Biochemist: Which surface of this MarR family protein does the binder cover?

Structural biologist: A largely helical one, where nonpolar side chains lie among charged ones. The minibinder meets it mainly with its first and fourth helices and its C-terminal end.

Biochemist: The target sequence is: MSNKNKAVSVAALRRHAPEELITFRVSVLSQLLARVVESSVSQELGLSSRQWRLLVILNRLGPSTSGQVAAATHLDHSQVSRASYELTEKGLIAMATDSGDRRRQLLSATEAGIALLRQGIVGSMARQDRLRSTLSDADYEAFGRVLAVLSDEAHAMLEEGRKPK

The starting binder is: DELAIMIKVAIYYAIYGIHRAKTPEERREFERMKARFSEAAARIREVGEAGVSPAERRAMEALLEEWRASLREHGISEKEFLSRFLLS

Modelled complex:
């Protein structure tokens, strides 16, 4: 009689494991790519992930209150306050009184902030070019088809979970 | 020069459209868009931004307006696309 038959071993799981999980593999790659972006932004632009996210989203929104920025970035008020202060110290954003309501303070990207966003476009293109260069045209096309199929199915699954009435 | 940068960004939008196209017609439209933007980018590499004639610049700006119209047709603003691009 084997005492090892009473416990699940890693070796036994590996011998009988099904195909590798789609969701797990996508999640791992997504996290790796997010780390690549964070590292590239830090090294090339000198910004933390929060600072970069705030600057990018503020440029999308236009002049905005810290509350509007918090909602759009999914950062809490203390995180927005710290990142805003740091970006202001770097001259990448500015705060100004709203001309339509002088009690409101609006954050906006400065010319230097916009110039850094332009540098960010170059960095994004370089990352895409590097990833693309590892794939044949056939593999790249297949990747696009697979992403589309899985995305459509995921939307359908979400709609099933949202069935009202 | 923002023209050169935006032409390169528009190439990535066209590639995105090619892989998600649901009909052969959509795929051909995005492939044509990719080809036209790639030709514009190659021209700028060849002569430099200062070497692009006013007529060529107007043609490239018109091409970017086609890209913006395509974004609108797909329910995406230019700034929304750029923010997704910048974060990836």
């Amino acid at each position: 009689m084997s005492n090892k038959n009473k416990a699940v071993s890693v070796a036994a799981l590996r011998r009988h494991a099904p195909e590798e999980l789609i969701t797990f593999r996508v999640s791992v790659l997504s996290q790796l790519l997010a780390r690549v972006v964070e590292s590239s932004v830090s090294q090339e632009l000198g910004l933390s992930s929060r600072q970069w996210r705030l600057l990018v989203i503020l440029n999308r929104l236009g002049p905005s209150t810290s509350g509007q920025v918090a909602a759009a970035t999914h950062l809490d008020h203390s995180q927005v306050s710290r990142a805003s202060y740091e970006l202001t110290e770097k001259g990448l954003i500015a705060m100004a009184t709203d001309s339509g309501d002088r009690r409101r303070q609006l954050l906006s990207a400065t010319e230097a902030g916009i110039a850094l966003l332009r540098q960010g476009i170059v960095g994004s293109m370089a990352r895409q070019d590097r990833l693309r260069s590892t794939l044949s045209d056939a593999d790249y096309e297949a990747f696009g088809r697979v992403l589309a199929v899985l995305s459509d199915e995921a939307h359908a699954m979400l709609e099933e979970g949202r069935k009202p009435k | 020069d923002e023209l050169a940068i935006m032409i390169k960004v528009a190439i990535y939008y066209a590639i995105y459209g090619i892989h998600r196209a649901k009909t052969p017609e959509e795929r051909r439209e995005f492939e044509r868009m990719k080809a036209r933007f790639s030709e514009a980018a190659a021209r700028i590499r060849e002569v430099g931004e200062a070497g692009v004639s006013p007529a060529e610049r107007r043609a490239m700006e018109a091409l970017l307006e086609e890209w913006r119209a395509s974004l609108r047709e797909h329910g995406i603003s230019e700034k929304e696309f750029l923010s997704r691009f910048l974060l990836s």

Structural biologist: Each step is compared with the template, the best design so far. All structures and binding effects here are computed estimates that only experiments could confirm.

Biochemist: What comes of the first step, E80Y/F85N?

Structural biologist: Predicted affinity decreases sharply, and the binder cannot be placed reliably. On helix 4, E80 forms a salt bridge with target R60, while F85 rests against target I121, S124 and M125. The edits remove a charge pair and put a polar amide on a mostly greasy patch; either could matter.

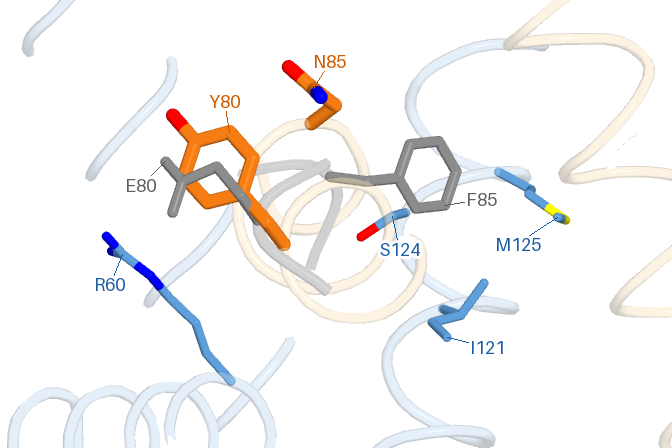
E80Y/F85N near target R60, I121, S124 and M125, with old side chains gray, new ones orange and target residues blue. Dashes in these pictures mark polar contacts in a single prediction; the text goes by what most predictions agree on, which may be fewer bonds.

Biochemist: And L86V/L87I?

Structural biologist: The pair is predicted to be severely damaging, leaving no trustworthy pose. Binder L86 nestles among target W52, V56, L117, G120 and I121, and L87 lies against target R53 and V56. Both replacements stay nonpolar but branch closer to the backbone, so shape probably matters at one or both sites.

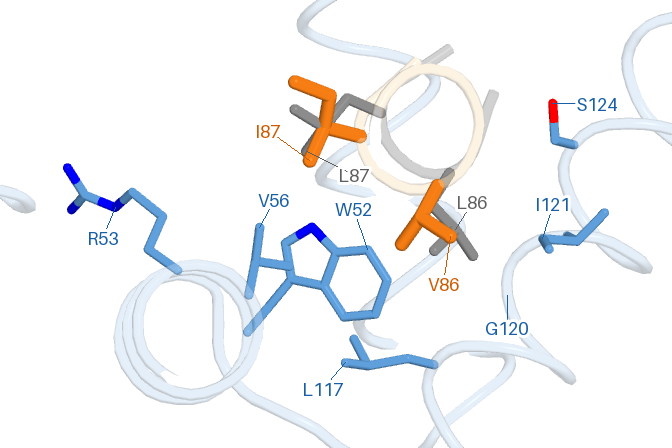
L86V/L87I with target W52, R53, V56, L117 and I121.

Biochemist: What about I5E/L87E?

Structural biologist: Again there is a large decrease in predicted affinity and no dependable pose. I5, on helix 1, normally touches target I121, and L87 covers target V56. Carboxylates are costly to shield from water, which may explain it, even with target R53 nearby.

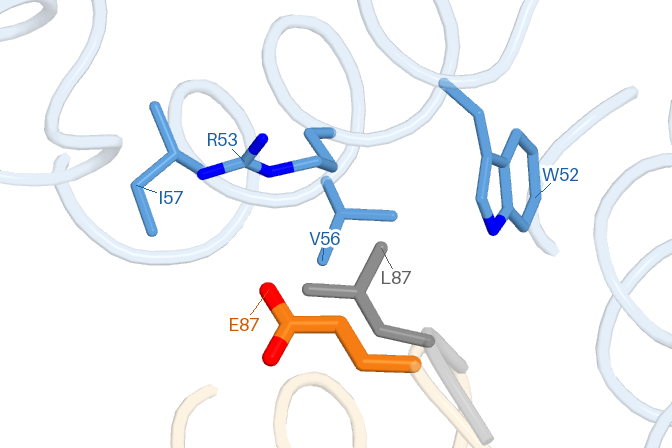
L87E beside target W52, R53, V56 and I57.

Biochemist: How does H19E fare?

Structural biologist: It is predicted to be tolerated, with no clear gain, so the template stays. This helix 1 residue trades contact with target G144 for target L147, and binder S88 loses its backbone hydrogen bond to target S124. The histidine seems replaceable here.

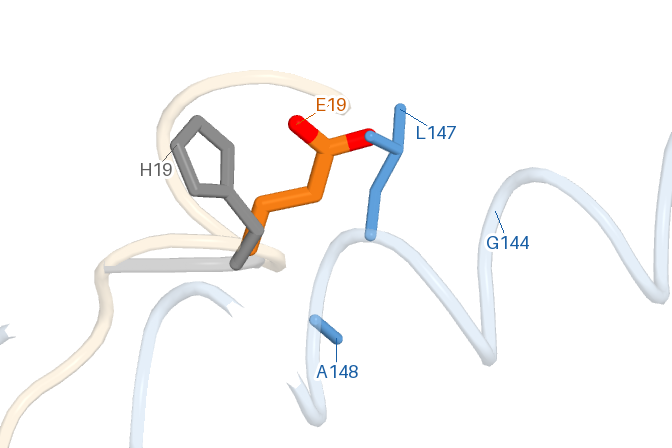
H19E near target G144, L147 and A148, with the old binder overlaid on the new pose.

Biochemist: What does F85M do?

Structural biologist: Predicted affinity increases, and M85 enters the template. Methionine still meets target I121 and S124, but gives up M125 and the backbone bond to S124. Binder V9 now reaches that M125, while binder H19 and R20 gain hydrogen bonds to target E141 and the A148 backbone. A flexible side chain may let helix 1 settle better, although S88 loses backbone bonds to the target.

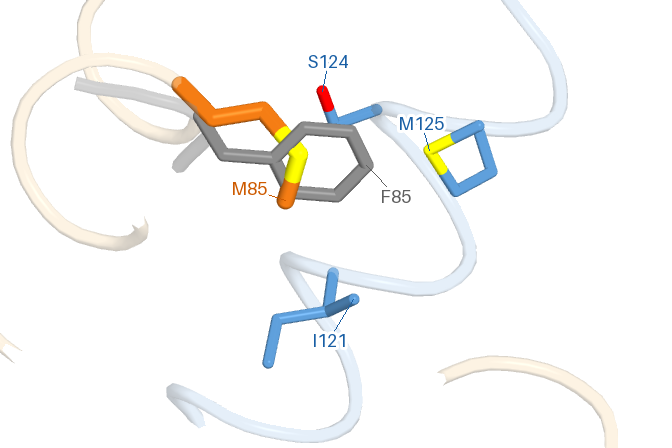
F85M against target I121, S124 and M125.

Biochemist: Next is L86Y.

Structural biologist: That is predicted to be damaging, so leucine stays. Tyrosine preserves the backbone hydrogen bond to target W52 and reaches L117, but loses G120. Binder L82 and L87 also slip off target I121 and I57, respectively. I infer that the ring fits this hollow less well and displaces its neighbours.

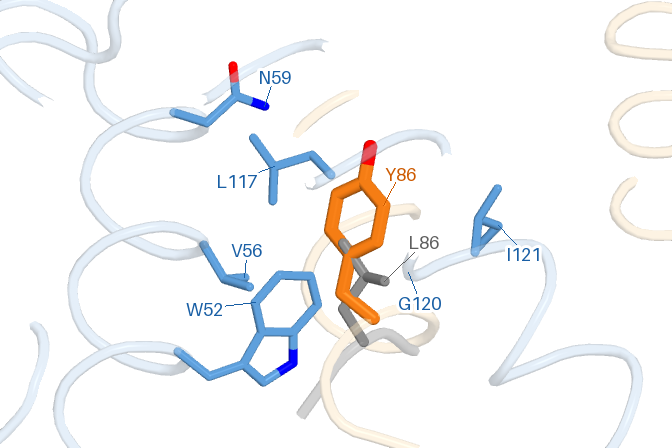
L86Y among target W52, V56, L117, G120 and I121.

Biochemist: And E2S/E80V?

Structural biologist: Predicted affinity is essentially unchanged, and neither edit is kept. S2, at the start of helix 1, loses the salt bridge to target R118. V80 still touches target R60 but cannot pair with its charge. Both bridges appear dispensable, perhaps because water competes for them. That makes F85N the likelier culprit in the first step, though tyrosine at 80 could also contribute.

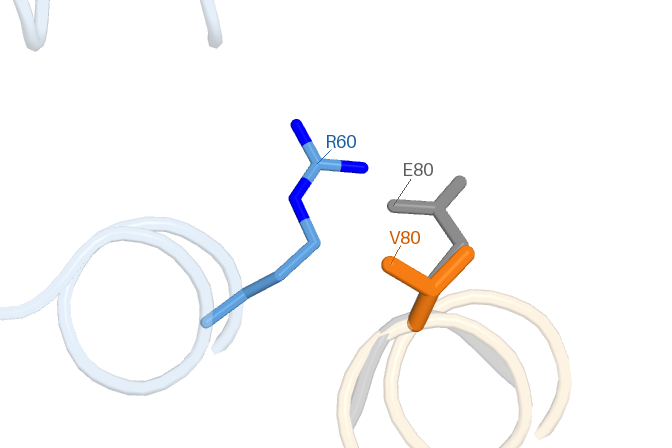
E80V next to target R60.

Biochemist: What happens with K8Y/H19R?

Structural biologist: The step is predicted to be damaging and is dropped. Y8 stays against target M125 but lacks lysine's salt bridge to target D129, and binder Y12 loses its hydrogen bond to the same aspartate. R19 only grazes target G144, without histidine's bond to E141. Both ends of this helix 1 contact strip lose polar partners, so the blame cannot be assigned.

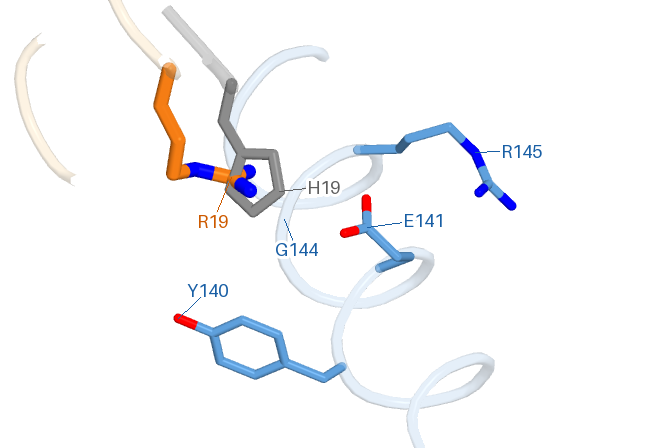
H19R near target Y140, E141, G144 and R145.

Biochemist: How about Y16G/G17R?

Structural biologist: These are predicted to be advantageous, and both join the template. Neither helix 1 position touches the target steadily, before or after. Binder M85 gains contact with target M125, while R20 loses target A148. The contacts don't explain the gain; an effect on the binder's own helix is possible.

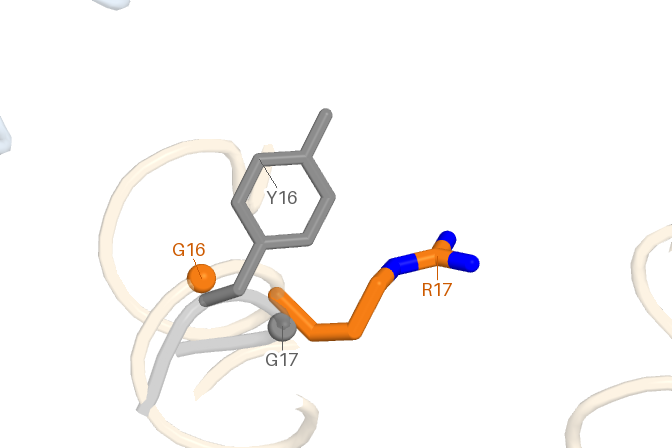
Y16G/G17R, with no target residue close enough to draw.

Biochemist: Then K8S/L86K?

Structural biologist: Predicted affinity decreases steeply, and no convincing complex forms. Serine cannot replace K8's salt bridge to target D129, and lysine brings a charge to leucine's nonpolar site among target W52, V56 and I121. Burying that charge looks especially costly, but the edits are not separated.

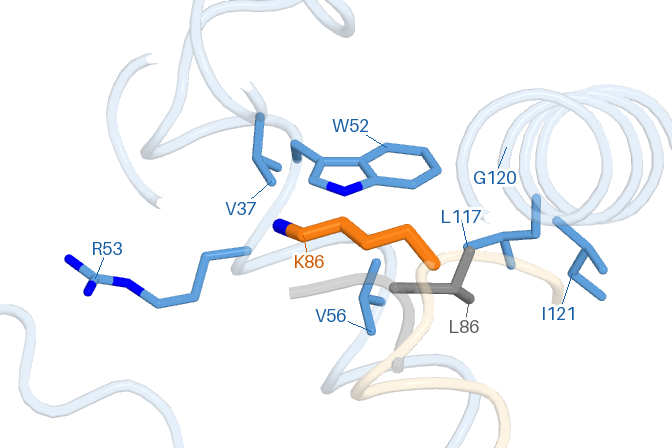
L86K near target W52, V56, L117 and I121, with the variant overlaid on the earlier pose.

Biochemist: What follows from I15D/M85V?

Structural biologist: An increase in predicted affinity, so both are carried forward. On helix 1, D15 keeps isoleucine's contact with target Y140 and adds a hydrogen bond, a natural pairing for a carboxylate and a tyrosine. V85 gives up methionine's side-chain contacts but bonds through its backbone to target S124. Binder Y12 also gains a bond to the target D129 backbone, and H19 settles against target Y140 and E141. Either edit could drive the gain.

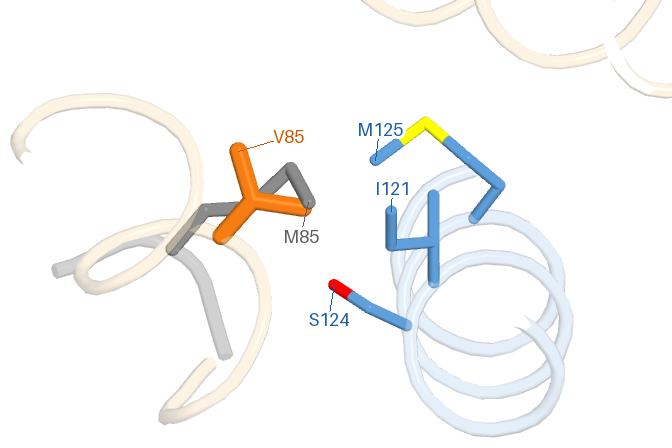
M85V beside target I121, S124 and M125.

Biochemist: And L82P?

Structural biologist: It is predicted to be highly damaging, with no reliable pose. L82 only brushes target I121, so lost contact is an unlikely cause. Proline lacks the backbone hydrogen a helix needs, and probably distorts helix 4 just ahead of binder residues 85 to 88.

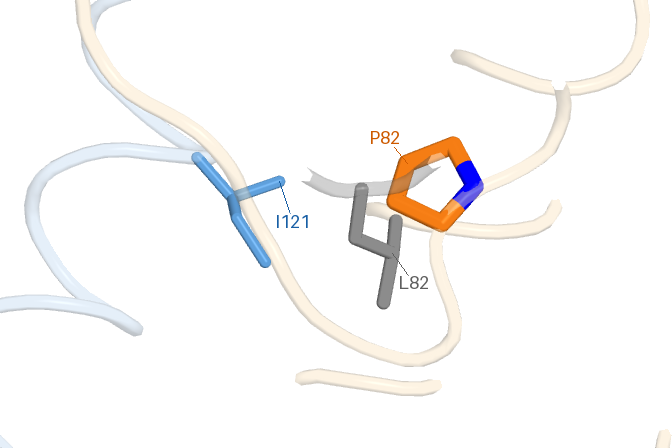
L82P near target I121, with the variant overlaid on the earlier pose.

Biochemist: Where does E2T/H19N lead?

Structural biologist: To a decrease in predicted affinity, so the template holds. T2 loses the salt bridge to target R118. N19 retains target G144 but not Y140 or E141, and binder Y12 loses its bond to the target D129 backbone. Since that bridge looked dispensable earlier, I suspect the smaller residue at 19, without proof.

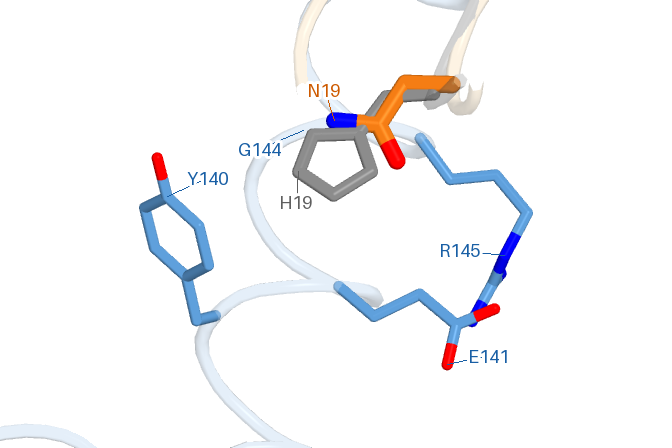
H19N with target Y140, E141, G144 and R145.

Biochemist: What about I5V/S83A?

Structural biologist: Both together are predicted to be tolerated, though not adopted. V5 touches target I121, V122 and M125 just as isoleucine does, so a slightly smaller nonpolar group seems sufficient. On helix 4, A83 rests against target R60, which serine only skims, with no evident benefit.

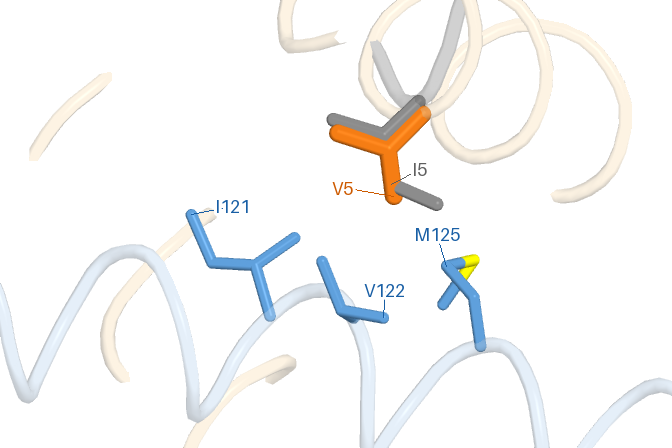
I5V against target I121, V122 and M125.

Biochemist: How does K8V/L87F compare?

Structural biologist: Predicted affinity decreases, and the template is unchanged. F87 adds target W52 and I57 to leucine's contacts. However, V8 cannot form the salt bridge to target D129, and binder Y12 loses its hydrogen bonds there. That echoes the step with K8Y, suggesting that lysine helps hold Y12 in place, although the phenylalanine may also contribute.

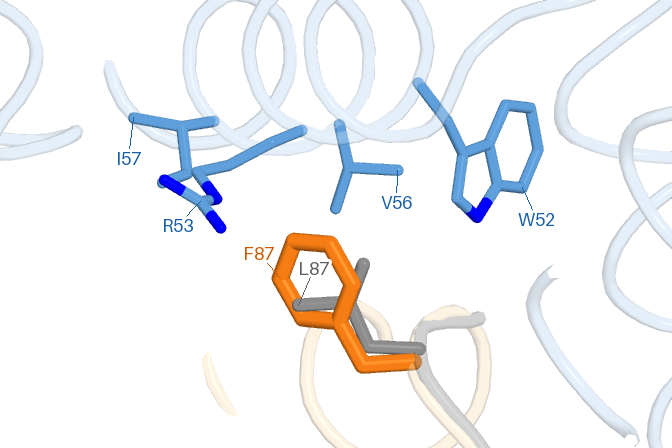
L87F among target W52, R53, V56 and I57.

Biochemist: And K22N/L86F?

Structural biologist: This is predicted to be strongly damaging. N22, in the loop after helix 1, loses lysine's salt bridge to target D152. F86 gains a backbone bond to target S124 but, like tyrosine, loses G120. Helix 1 also sheds contacts with target Y140 and the D129 backbone. A poorly fitting ring and the missing charge could both count.

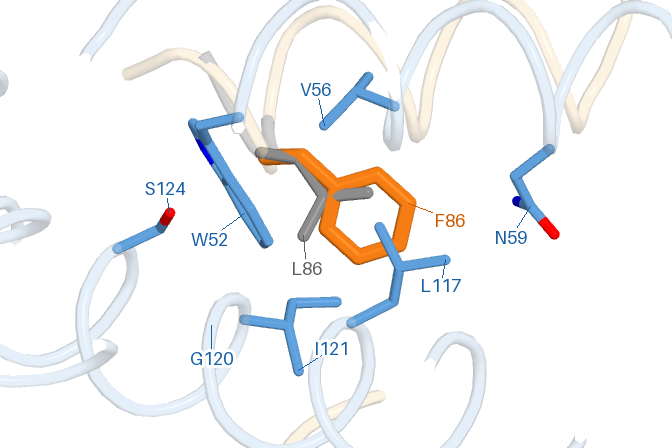
L86F near target W52, V56, G120, I121 and S124.

Biochemist: What does L87K/S88T give?

Structural biologist: A decrease in predicted affinity, so it is not kept. K87 leaves target R53 and V56 and only just reaches V37, perhaps repelled by the arginine. The terminal T88 keeps the backbone bond to target R127 but loses the one to Q128. Either change could loosen the binder's tail.

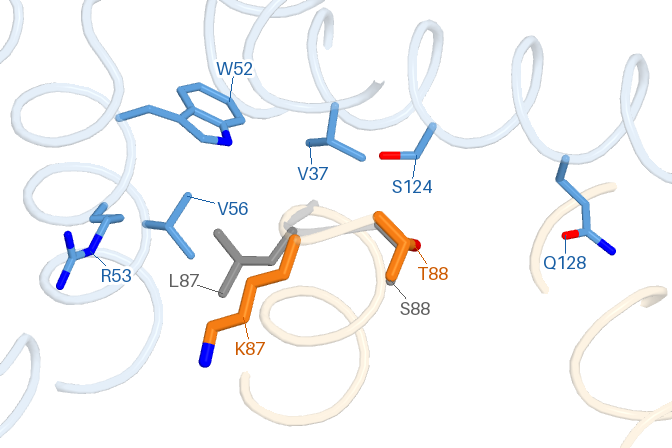
L87K/S88T with target V37, R53, V56 and Q128.

Biochemist: Which design comes out best overall?

Structural biologist: The one carrying I15D/Y16G/G17R/F85V. Its predicted affinity is far above the start's, and its modelled interface is confident.

Its sequence is: DELAIMIKVAIYYADGRIHRAKTPEERREFERMKARFSEAAARIREVGEAGVSPAERRAMEALLEEWRASLREHGISEKEFLSRVLLS

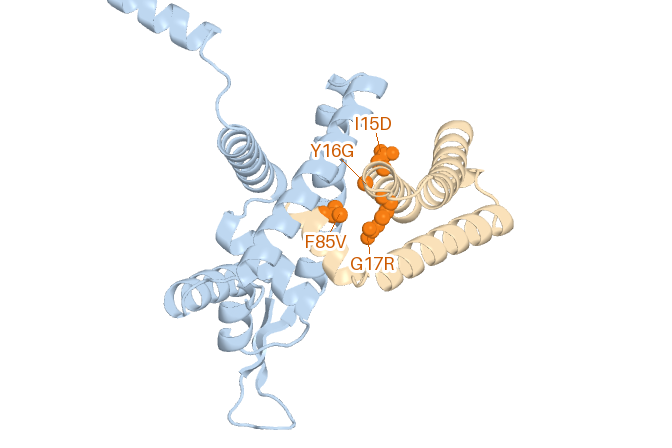
The final complex, with the target pale blue, the binder pale orange and side chains that differ from the start as orange spheres.

Biochemist: So what does this target want from a binder?

Structural biologist: The predictions favor leucine at binder 86, in the hollow lined by target W52, V56, L117, G120 and I121, and leucine at 87 against target R53 and V56. Position 85 does well with methionine or valine, and the backbone of this tail bonds to target W52, S124, R127 and Q128.

Along helix 1, they favor a compact nonpolar residue at 5 against target I121 and M125, lysine at 8 and tyrosine at 12 for target D129, and aspartate at 15 for target Y140. Histidine suits 19, where glutamate is also tolerated. K22 may help by pairing with target D152, whereas the salt bridges from binder 2 and 80 look optional. Much of this rests on paired edits, including the unexplained gain at 16 and 17.

The predictions argue against proline at 82, aromatic rings at 86, charges at the nonpolar positions 5, 86 and 87, and giving up the lysine at 8.